Target, lichenan-specific phosphotransferase enzyme IIB component: MKKIMLCCAAGMSTSMLVQKMRAEAEKRSLAVEINAYPVAEIEQQLAQADVVLLGPQVQFELARLSEISAPLGKPVAVIDMMDYGTMRGDRVLDKAIQLMA

Starting nanobody, numbered sequentially along its chain: EVQLLESGGGEVQPGGSLRLSCAASGFTLSTYTMSWYRQAPGKQREWVSTIFPSGITQYAESVKGRFTISRDNAKNTLYLQMSSLRAEDTAVYYCAKGGSPKGRGRGGRGILYWGQGTLVTVKP

Co-folded model of the target and the binder:
Amino acid sequence: MKKIMLCCAAGMSTSMLVQKMRAEAEKRSLAVEINAYPVAEIEQQLAQADVVLLGPQVQFELARLSEISAPLGKPVAVIDMMDYGTMRGDRVLDKAIQLMA
Amino acid sequence: EVQLLESGGGEVQPGGSLRLSCAASGFTLSTYTMSWYRQAPGKQREWVSTIFPSGITQYAESVKGRFTISRDNAKNTLYLQMSSLRAEDTAVYYCAKGGSPKGRGRGGRGILYWGQGTLVTVKP
């Protein structure tokens, strides 16, 4: 089962986006696990991740997290600001799948 | 044995272009995550770019739009096309082999293997 991890700013919630992504994955019958973590916790989770998606508010973490995880085969990308703001769980899920392919 | 041999470095004027090559042996390059790193004098080694087995590429923010990572699977060779070069791009550039999505790395862990590096100097 592939693990999709979202990273958010401390005290921010991406639960609605995660719920929409999970609903879309279920609709597609995809066997994926989708969870969100704050920046402070994401490094501890990287070993288990297959892909990491950063909320726009934490895009400054892209270089640091990519340095750690991309060489291990674990891509990191920033969620498109429009898709994040409009809660396009389908588009965010598409991006995650594309990165894991 | 895994071997990575970088080449193509040299001196270039600001705004110029270079293409770096990394000839790989001992493994099939296309089945592994492959990366470029660089180390400027007096600085820590920093990540530049990665190409995944899927063909997806990622770049450090400092080089995005100027550098392109690619590979030629028939030649088992990784490339870094560098353009719009700046003085801060001066560094020794290293090719690195990462883990395989399906491989059982030595000891069951992904291990980075490094080449010996090629020097890029962008003259002021």

All structures and outcomes here are computed predictions, not laboratory measurements.

## Mutant 1

The starting nanobody has no reliable pose on the target, so its contacts are unknown. Which way does predicted affinity shift when it takes tyrosine in place of Phe52, valine in place of Ser54 (both CDR2) and methionine in place of Gly98 (CDR3)?

Result: Downward; affinity likely drops. The mutant cannot be placed reliably either, so no contacts explain the loss.

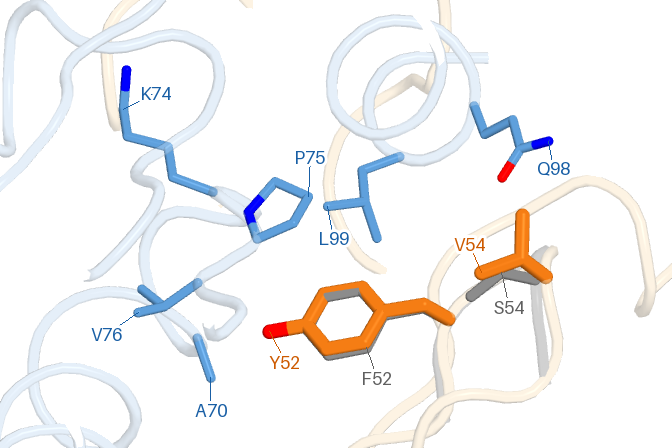
Tyrosine in place of Phe52 and valine in place of Ser54, overlaid with old side chains gray, new ones orange and target residues, including Pro75 and Leu99, blue. In every panel, a dashed line is a polar contact in that particular model; some don't hold up in repeat predictions, and the text doesn't count them.

## Mutant 2

True or false: with tryptophan in place of Ser35 (CDR1), the nanobody is predicted to bind about as well as the starting design?

Result: False; predicted binding is worse. The large ring may crowd its surroundings, but without a dependable pose that is conjecture.

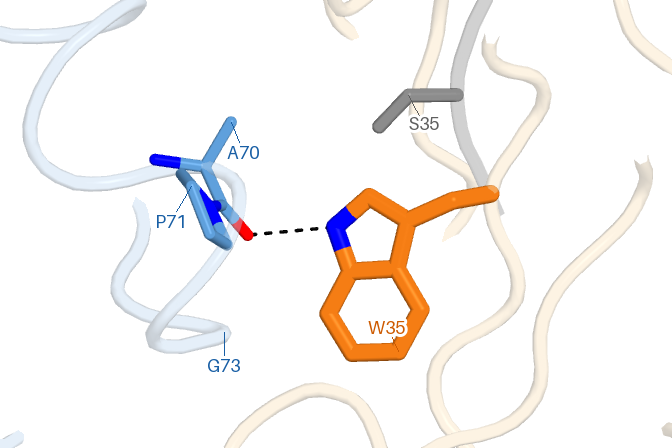
Tryptophan in place of Ser35, with target Ala70, Pro71 and Gly73.

## Mutant 3

The binder takes aspartate in place of Ser35, arginine in place of Ser54 and glutamate in place of Gly99 (CDR3). Would skipping this mutant mean missing a better predicted binder?

Result: No; computed binding declines. Each CDR gains a charge, and the pose stays unresolved.

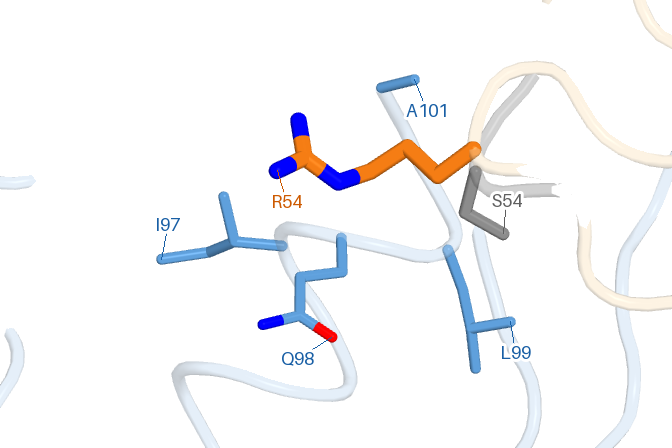
Arginine in place of Ser54, overlaid, with target Gln98, Leu99 and Ala101.

## Mutant 4

How would you characterise the effect of tyrosine in place of Thr50, glutamine in place of Phe52 and asparagine in place of Ile56, all in CDR2?

Result: Unfavourable; modelled binding suffers. Losing two hydrophobic side chains may matter, though the placement is too uncertain to tell.

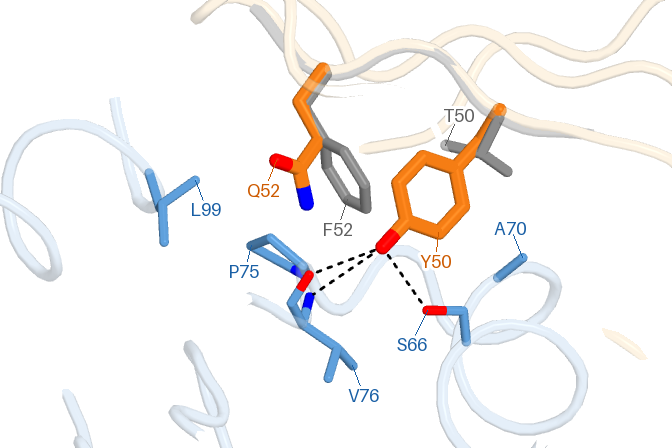
Glutamine in place of Phe52 and tyrosine in place of Thr50, overlaid, with target Ser66, Ala70 and Pro75.

## Mutant 5

The binder takes alanine in place of Ser35 and, in CDR3, leucine in place of Gly99 and asparagine in place of Leu112. Is the predicted effect on affinity positive, negative or null?

Result: Negative. There are again no trustworthy contacts to show why.

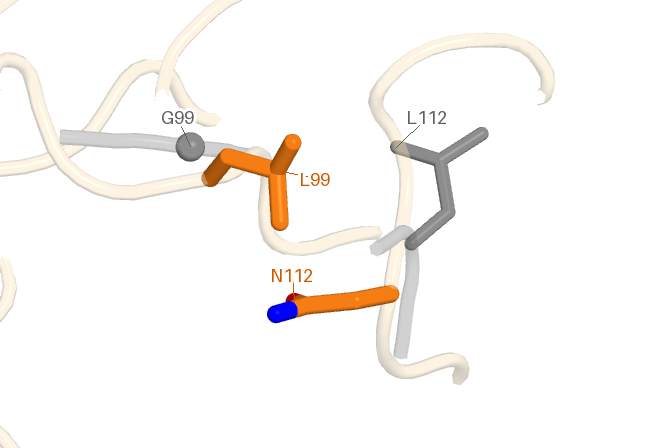
Asparagine in place of Leu112 and leucine in place of Gly99, overlaid, with no target residue near enough to draw.

## Mutant 6

Which way does predicted affinity move when the binder has leucine in place of Phe52, tyrosine in place of Ser54 and phenylalanine in place of Leu112?

Result: Downward; affinity likely falls. Redistributing aromatic rings this way yields no settled pose.

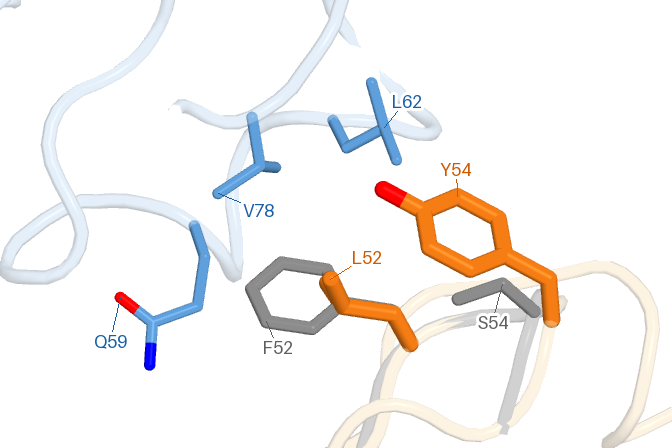
Leucine in place of Phe52 and tyrosine in place of Ser54, overlaid, with target Gln59, Leu62 and Val78.

## Mutant 7

True or false: a binder with leucine in place of Ile56, histidine in place of Gln58 (CDR2) and tryptophan in place of Leu112 roughly matches the starting design?

Result: False; it is expected to bind worse, with no clear pose to interpret. The starting nanobody remains the best design so far.

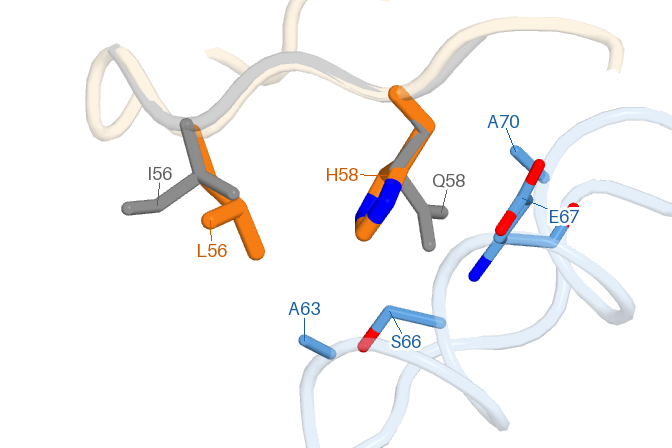
Histidine in place of Gln58 and leucine in place of Ile56, overlaid, with target Ser66, Glu67 and Ala70.

## Mutant 8

The binder takes phenylalanine in place of Ile56 and, in CDR3, glycine in place of Arg104 and lysine in place of Arg106. Would skipping this mutant mean missing a better predicted binder?

Result: Yes; predicted binding is far better, and all three mutations carry forward. A defined pose appears, with Phe56 resting against target Pro75 and Leu99. Gly104 only grazes target Asp50 and Lys74, and Lys106 brushes target Ala47. An aromatic ring covering a hydrophobic patch is a plausible cause, but removing the arginines may also help.

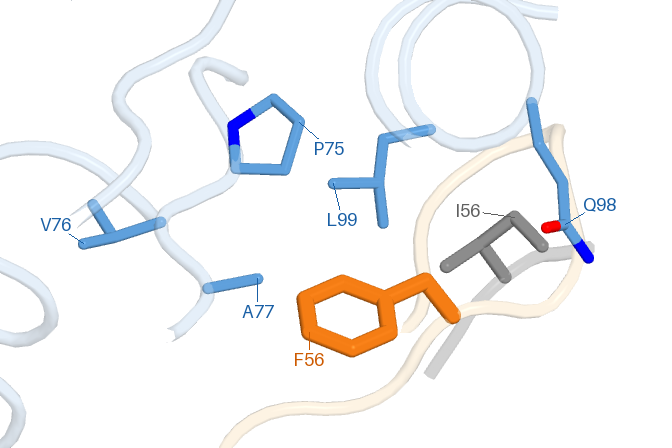
Phenylalanine in place of Ile56, with target Pro75, Val76, Ala77 and Leu99.

## Mutant 9

Binder Leu112 makes no lasting contact with the target. How would you characterise the effect of aspartate in its place?

Result: Favourable; modelled binding improves, and the mutation is kept. Asp112 has no consistent target contact either, while binder Ser54 gains a backbone-to-backbone hydrogen bond with target Ala101. The benefit is probably indirect, perhaps through loop shape or overall charge.

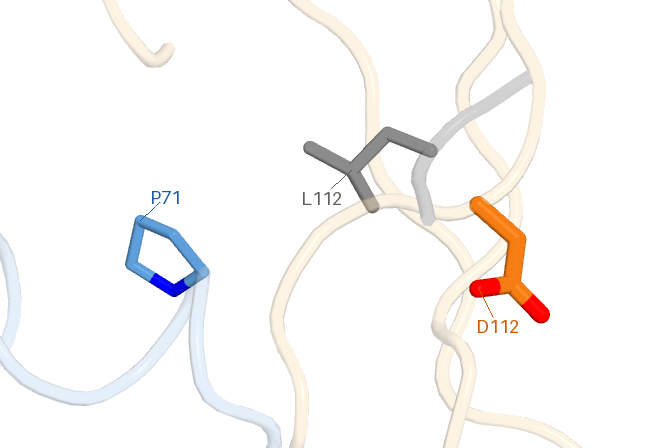
Aspartate in place of Leu112, with target Pro71.

## Mutant 10

Binder Phe52 lies against target Ala70, Gly73, Lys74 and Pro75, while CDR3's Gly104 and Ile111 skim target Lys2 and Pro71, respectively. With valine in place of Phe52, alanine in place of Gly104 and aspartate in place of Ile111, is the predicted effect on affinity positive, negative or null?

Result: Strongly negative, and the pose becomes unreliable. Valine is probably too small to replace the ring's packing, although the other mutations may contribute.

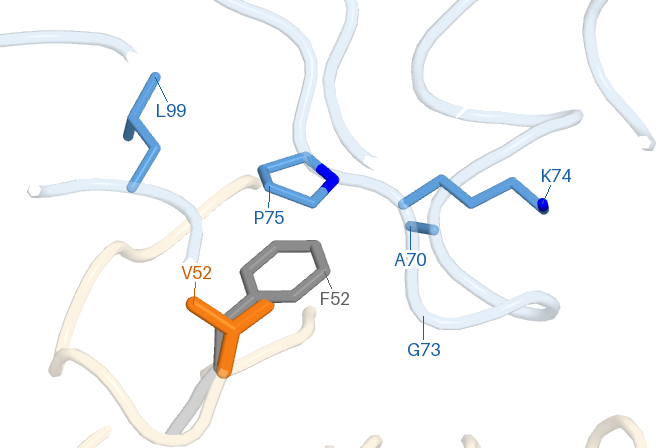
Valine in place of Phe52, overlaid, with target Ala70, Gly73, Lys74 and Pro75.

## Mutant 11

Binder Gln58 hydrogen-bonds to target Ser66 and the backbone of target Val76, which it also leans against. In CDR3, Lys102 rests on target Ala101, and Gly107 brushes target Ala47, Asp50, Leu72 and Lys74. Which way does predicted affinity shift with asparagine in place of Gln58, glycine in place of Lys102 and aspartate in place of Gly107?

Result: Upward; affinity likely rises, and all three are kept. Asn58 retains both hydrogen bonds and nestles against target Ser66 and Ala70, while Gly102 and Asp107 make no persistent contact. Binder Phe56 now also reaches target Ala77, though binder Ser54 loses its backbone bond to target Ala101. The shorter amide may let CDR2 sit closer, but its share cannot be separated from the CDR3 charge changes.

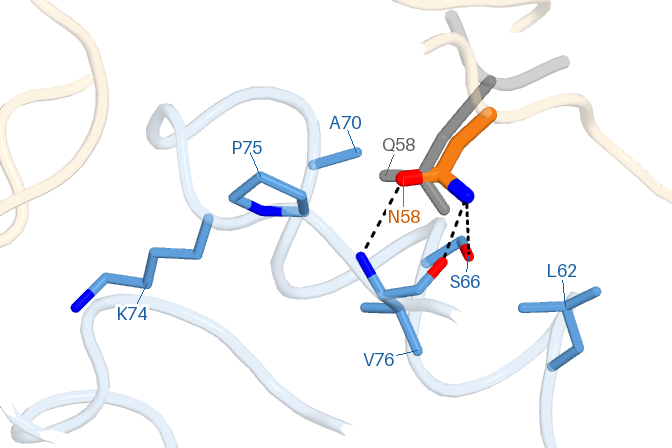
Asparagine in place of Gln58, with target Ser66, Ala70 and Val76.

## Mutant 12

Binder Gly104 now lightly touches target Leu72 and Gly73. True or false: with tyrosine in its place, predicted binding about equals that of the best design so far?

Result: False; the mutant is predicted to bind worse. Tyr104 merely grazes target Asp50 and Lys74, so it may sacrifice glycine's flexibility for little packing.

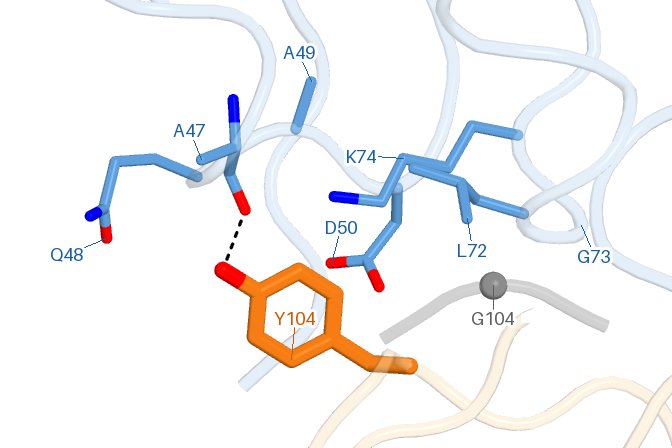
Tyrosine in place of Gly104, with target Asp50, Leu72, Gly73 and Lys74.

## Mutant 13

In CDR2, Thr50 meets target Ala70; Phe52 covers target Ala70 and Gly73 through Pro75; and Phe56 covers target Pro75 through Ala77 and Leu99. Would skipping a mutant with leucine in place of Thr50, glutamate in place of Phe52 and methionine in place of Phe56 mean missing a better predicted binder?

Result: No; computed binding declines sharply, and no dependable pose remains. Removing both rings and bringing a charge to a largely nonpolar patch probably undermines the interface.

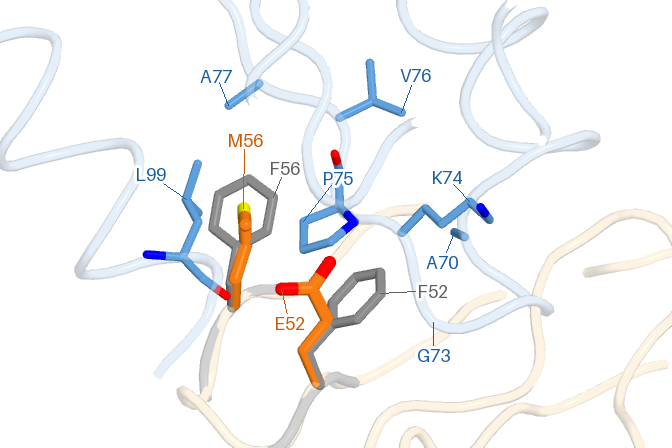
Glutamate in place of Phe52 and methionine in place of Phe56, overlaid, with target Ala70, Pro75 and Leu99.

## Mutant 14

Binder Asn58 hydrogen-bonds to target Ser66 and Val76, while binder Ser35 and Arg109 (CDR3) skim target Pro71 and Leu72, respectively. How would you characterise the effect of isoleucine in place of Ser35, phenylalanine in place of Asn58 and leucine in place of Arg109?

Result: Very unfavourable; modelled binding suffers greatly, and the pose shifts. Ile35 meets target Gly73, Leu109 meets target Leu72, and Phe58 lies on target Ser66, Glu67 and Ala70 without either hydrogen bond. Binder Tyr37 loses its packing with target Pro71, as does binder Trp47 with target Ser66 and Glu67. New hydrogen bonds elsewhere do not compensate. The bulky Phe58 may displace the binder, though it is not tested alone.

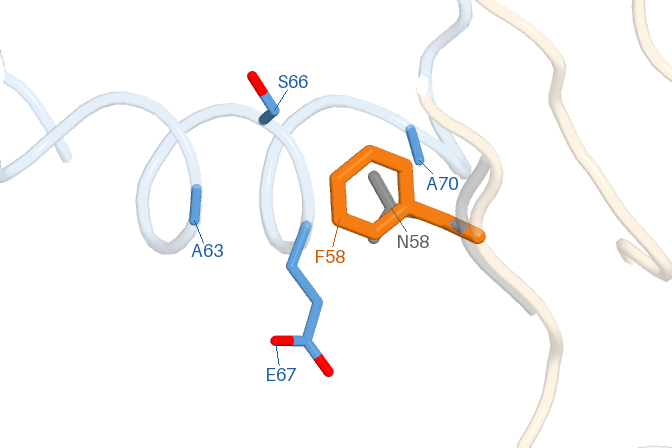
Phenylalanine in place of Asn58, overlaid, with target Ser66, Glu67 and Ala70.

## Mutant 15

Binder Phe56 covers the patch around target Pro75 and Leu99, binder Lys106 has no stable contact, and binder Arg109 grazes target Leu72. With tyrosine in place of Phe56, isoleucine in place of Lys106 and tryptophan in place of Arg109, is the predicted effect on affinity positive, negative or null?

Result: Strongly negative; the binder can no longer be placed reliably. Tyrosine's hydroxyl may suit the hydrophobic patch poorly, or the greasier CDR3 may rearrange.

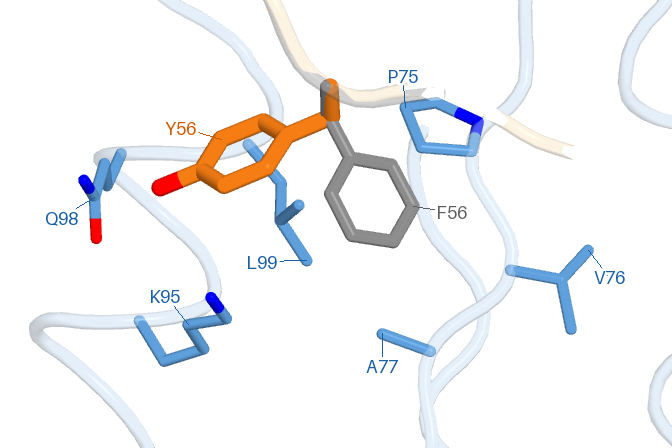
Tyrosine in place of Phe56, overlaid, with target Pro75, Val76, Ala77 and Leu99.

## Mutant 16

Binder Arg109 makes only glancing contact with target Leu72. Which way does predicted affinity move with tyrosine in its place?

Result: Downward; affinity likely drops. Tyr109 sits more fully against target Leu72, so the contacts do not explain the loss. Arginine's charge or flexibility may matter to the loop.

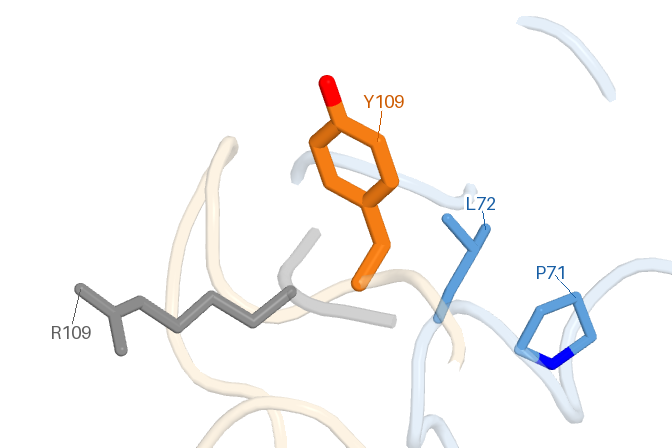
Tyrosine in place of Arg109, with target Pro71 and Leu72.

## What the predictions favour

Mutant 11 is the overall best, predicted to bind far better than the start: EVQLLESGGGEVQPGGSLRLSCAASGFTLSTYTMSWYRQAPGKQREWVSTIFPSGFTNYAESVKGRFTISRDNAKNTLYLQMSSLRAEDTAVYYCAKGGSPGGGGKDGRGIDYWGQGTLVTVKP

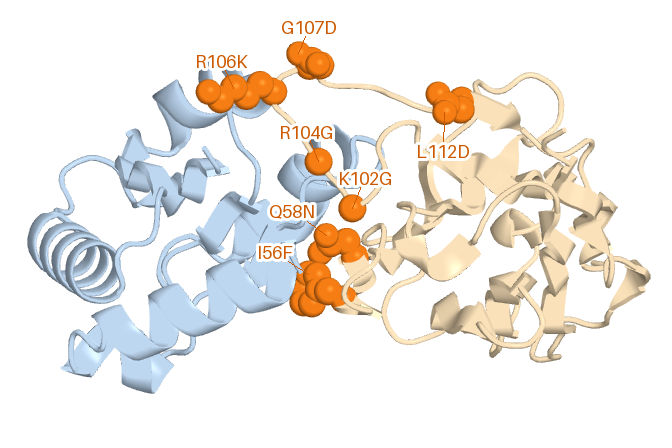
The whole final complex, with the target pale blue, the binder pale orange and side chains that differ from the start as orange spheres.

The binder's retained mutations give it Phe56, Asn58, Gly102, Gly104, Lys106, Asp107 and Asp112.

The predictions favour an interface led by CDR2, with phenylalanines at 52 and 56 covering the surface around target Pro75 and a short amide at 58 hydrogen-bonding to target Ser66 and the Val76 backbone. Small binder residues fill in: Thr33 on target Gly73, Thr50 on target Ala70, and Ser54 hydrogen-bonding to target Leu99's backbone. The framework adds aromatic packing, with Tyr37 on target Pro71 and Trp47 along the neighbouring helix.

CDR3 contributes little direct contact and fares best with glycine at 102 and 104 and charged residues at 106, 107, 109 and 112. The predictions disfavour tyrosine at 104 or 109 and, in the starting design, tryptophan at 35. On the weaker evidence of combined mutations, they also disfavour replacing either CDR2 phenylalanine or trading the hydrogen bonds at 58 for hydrophobic bulk.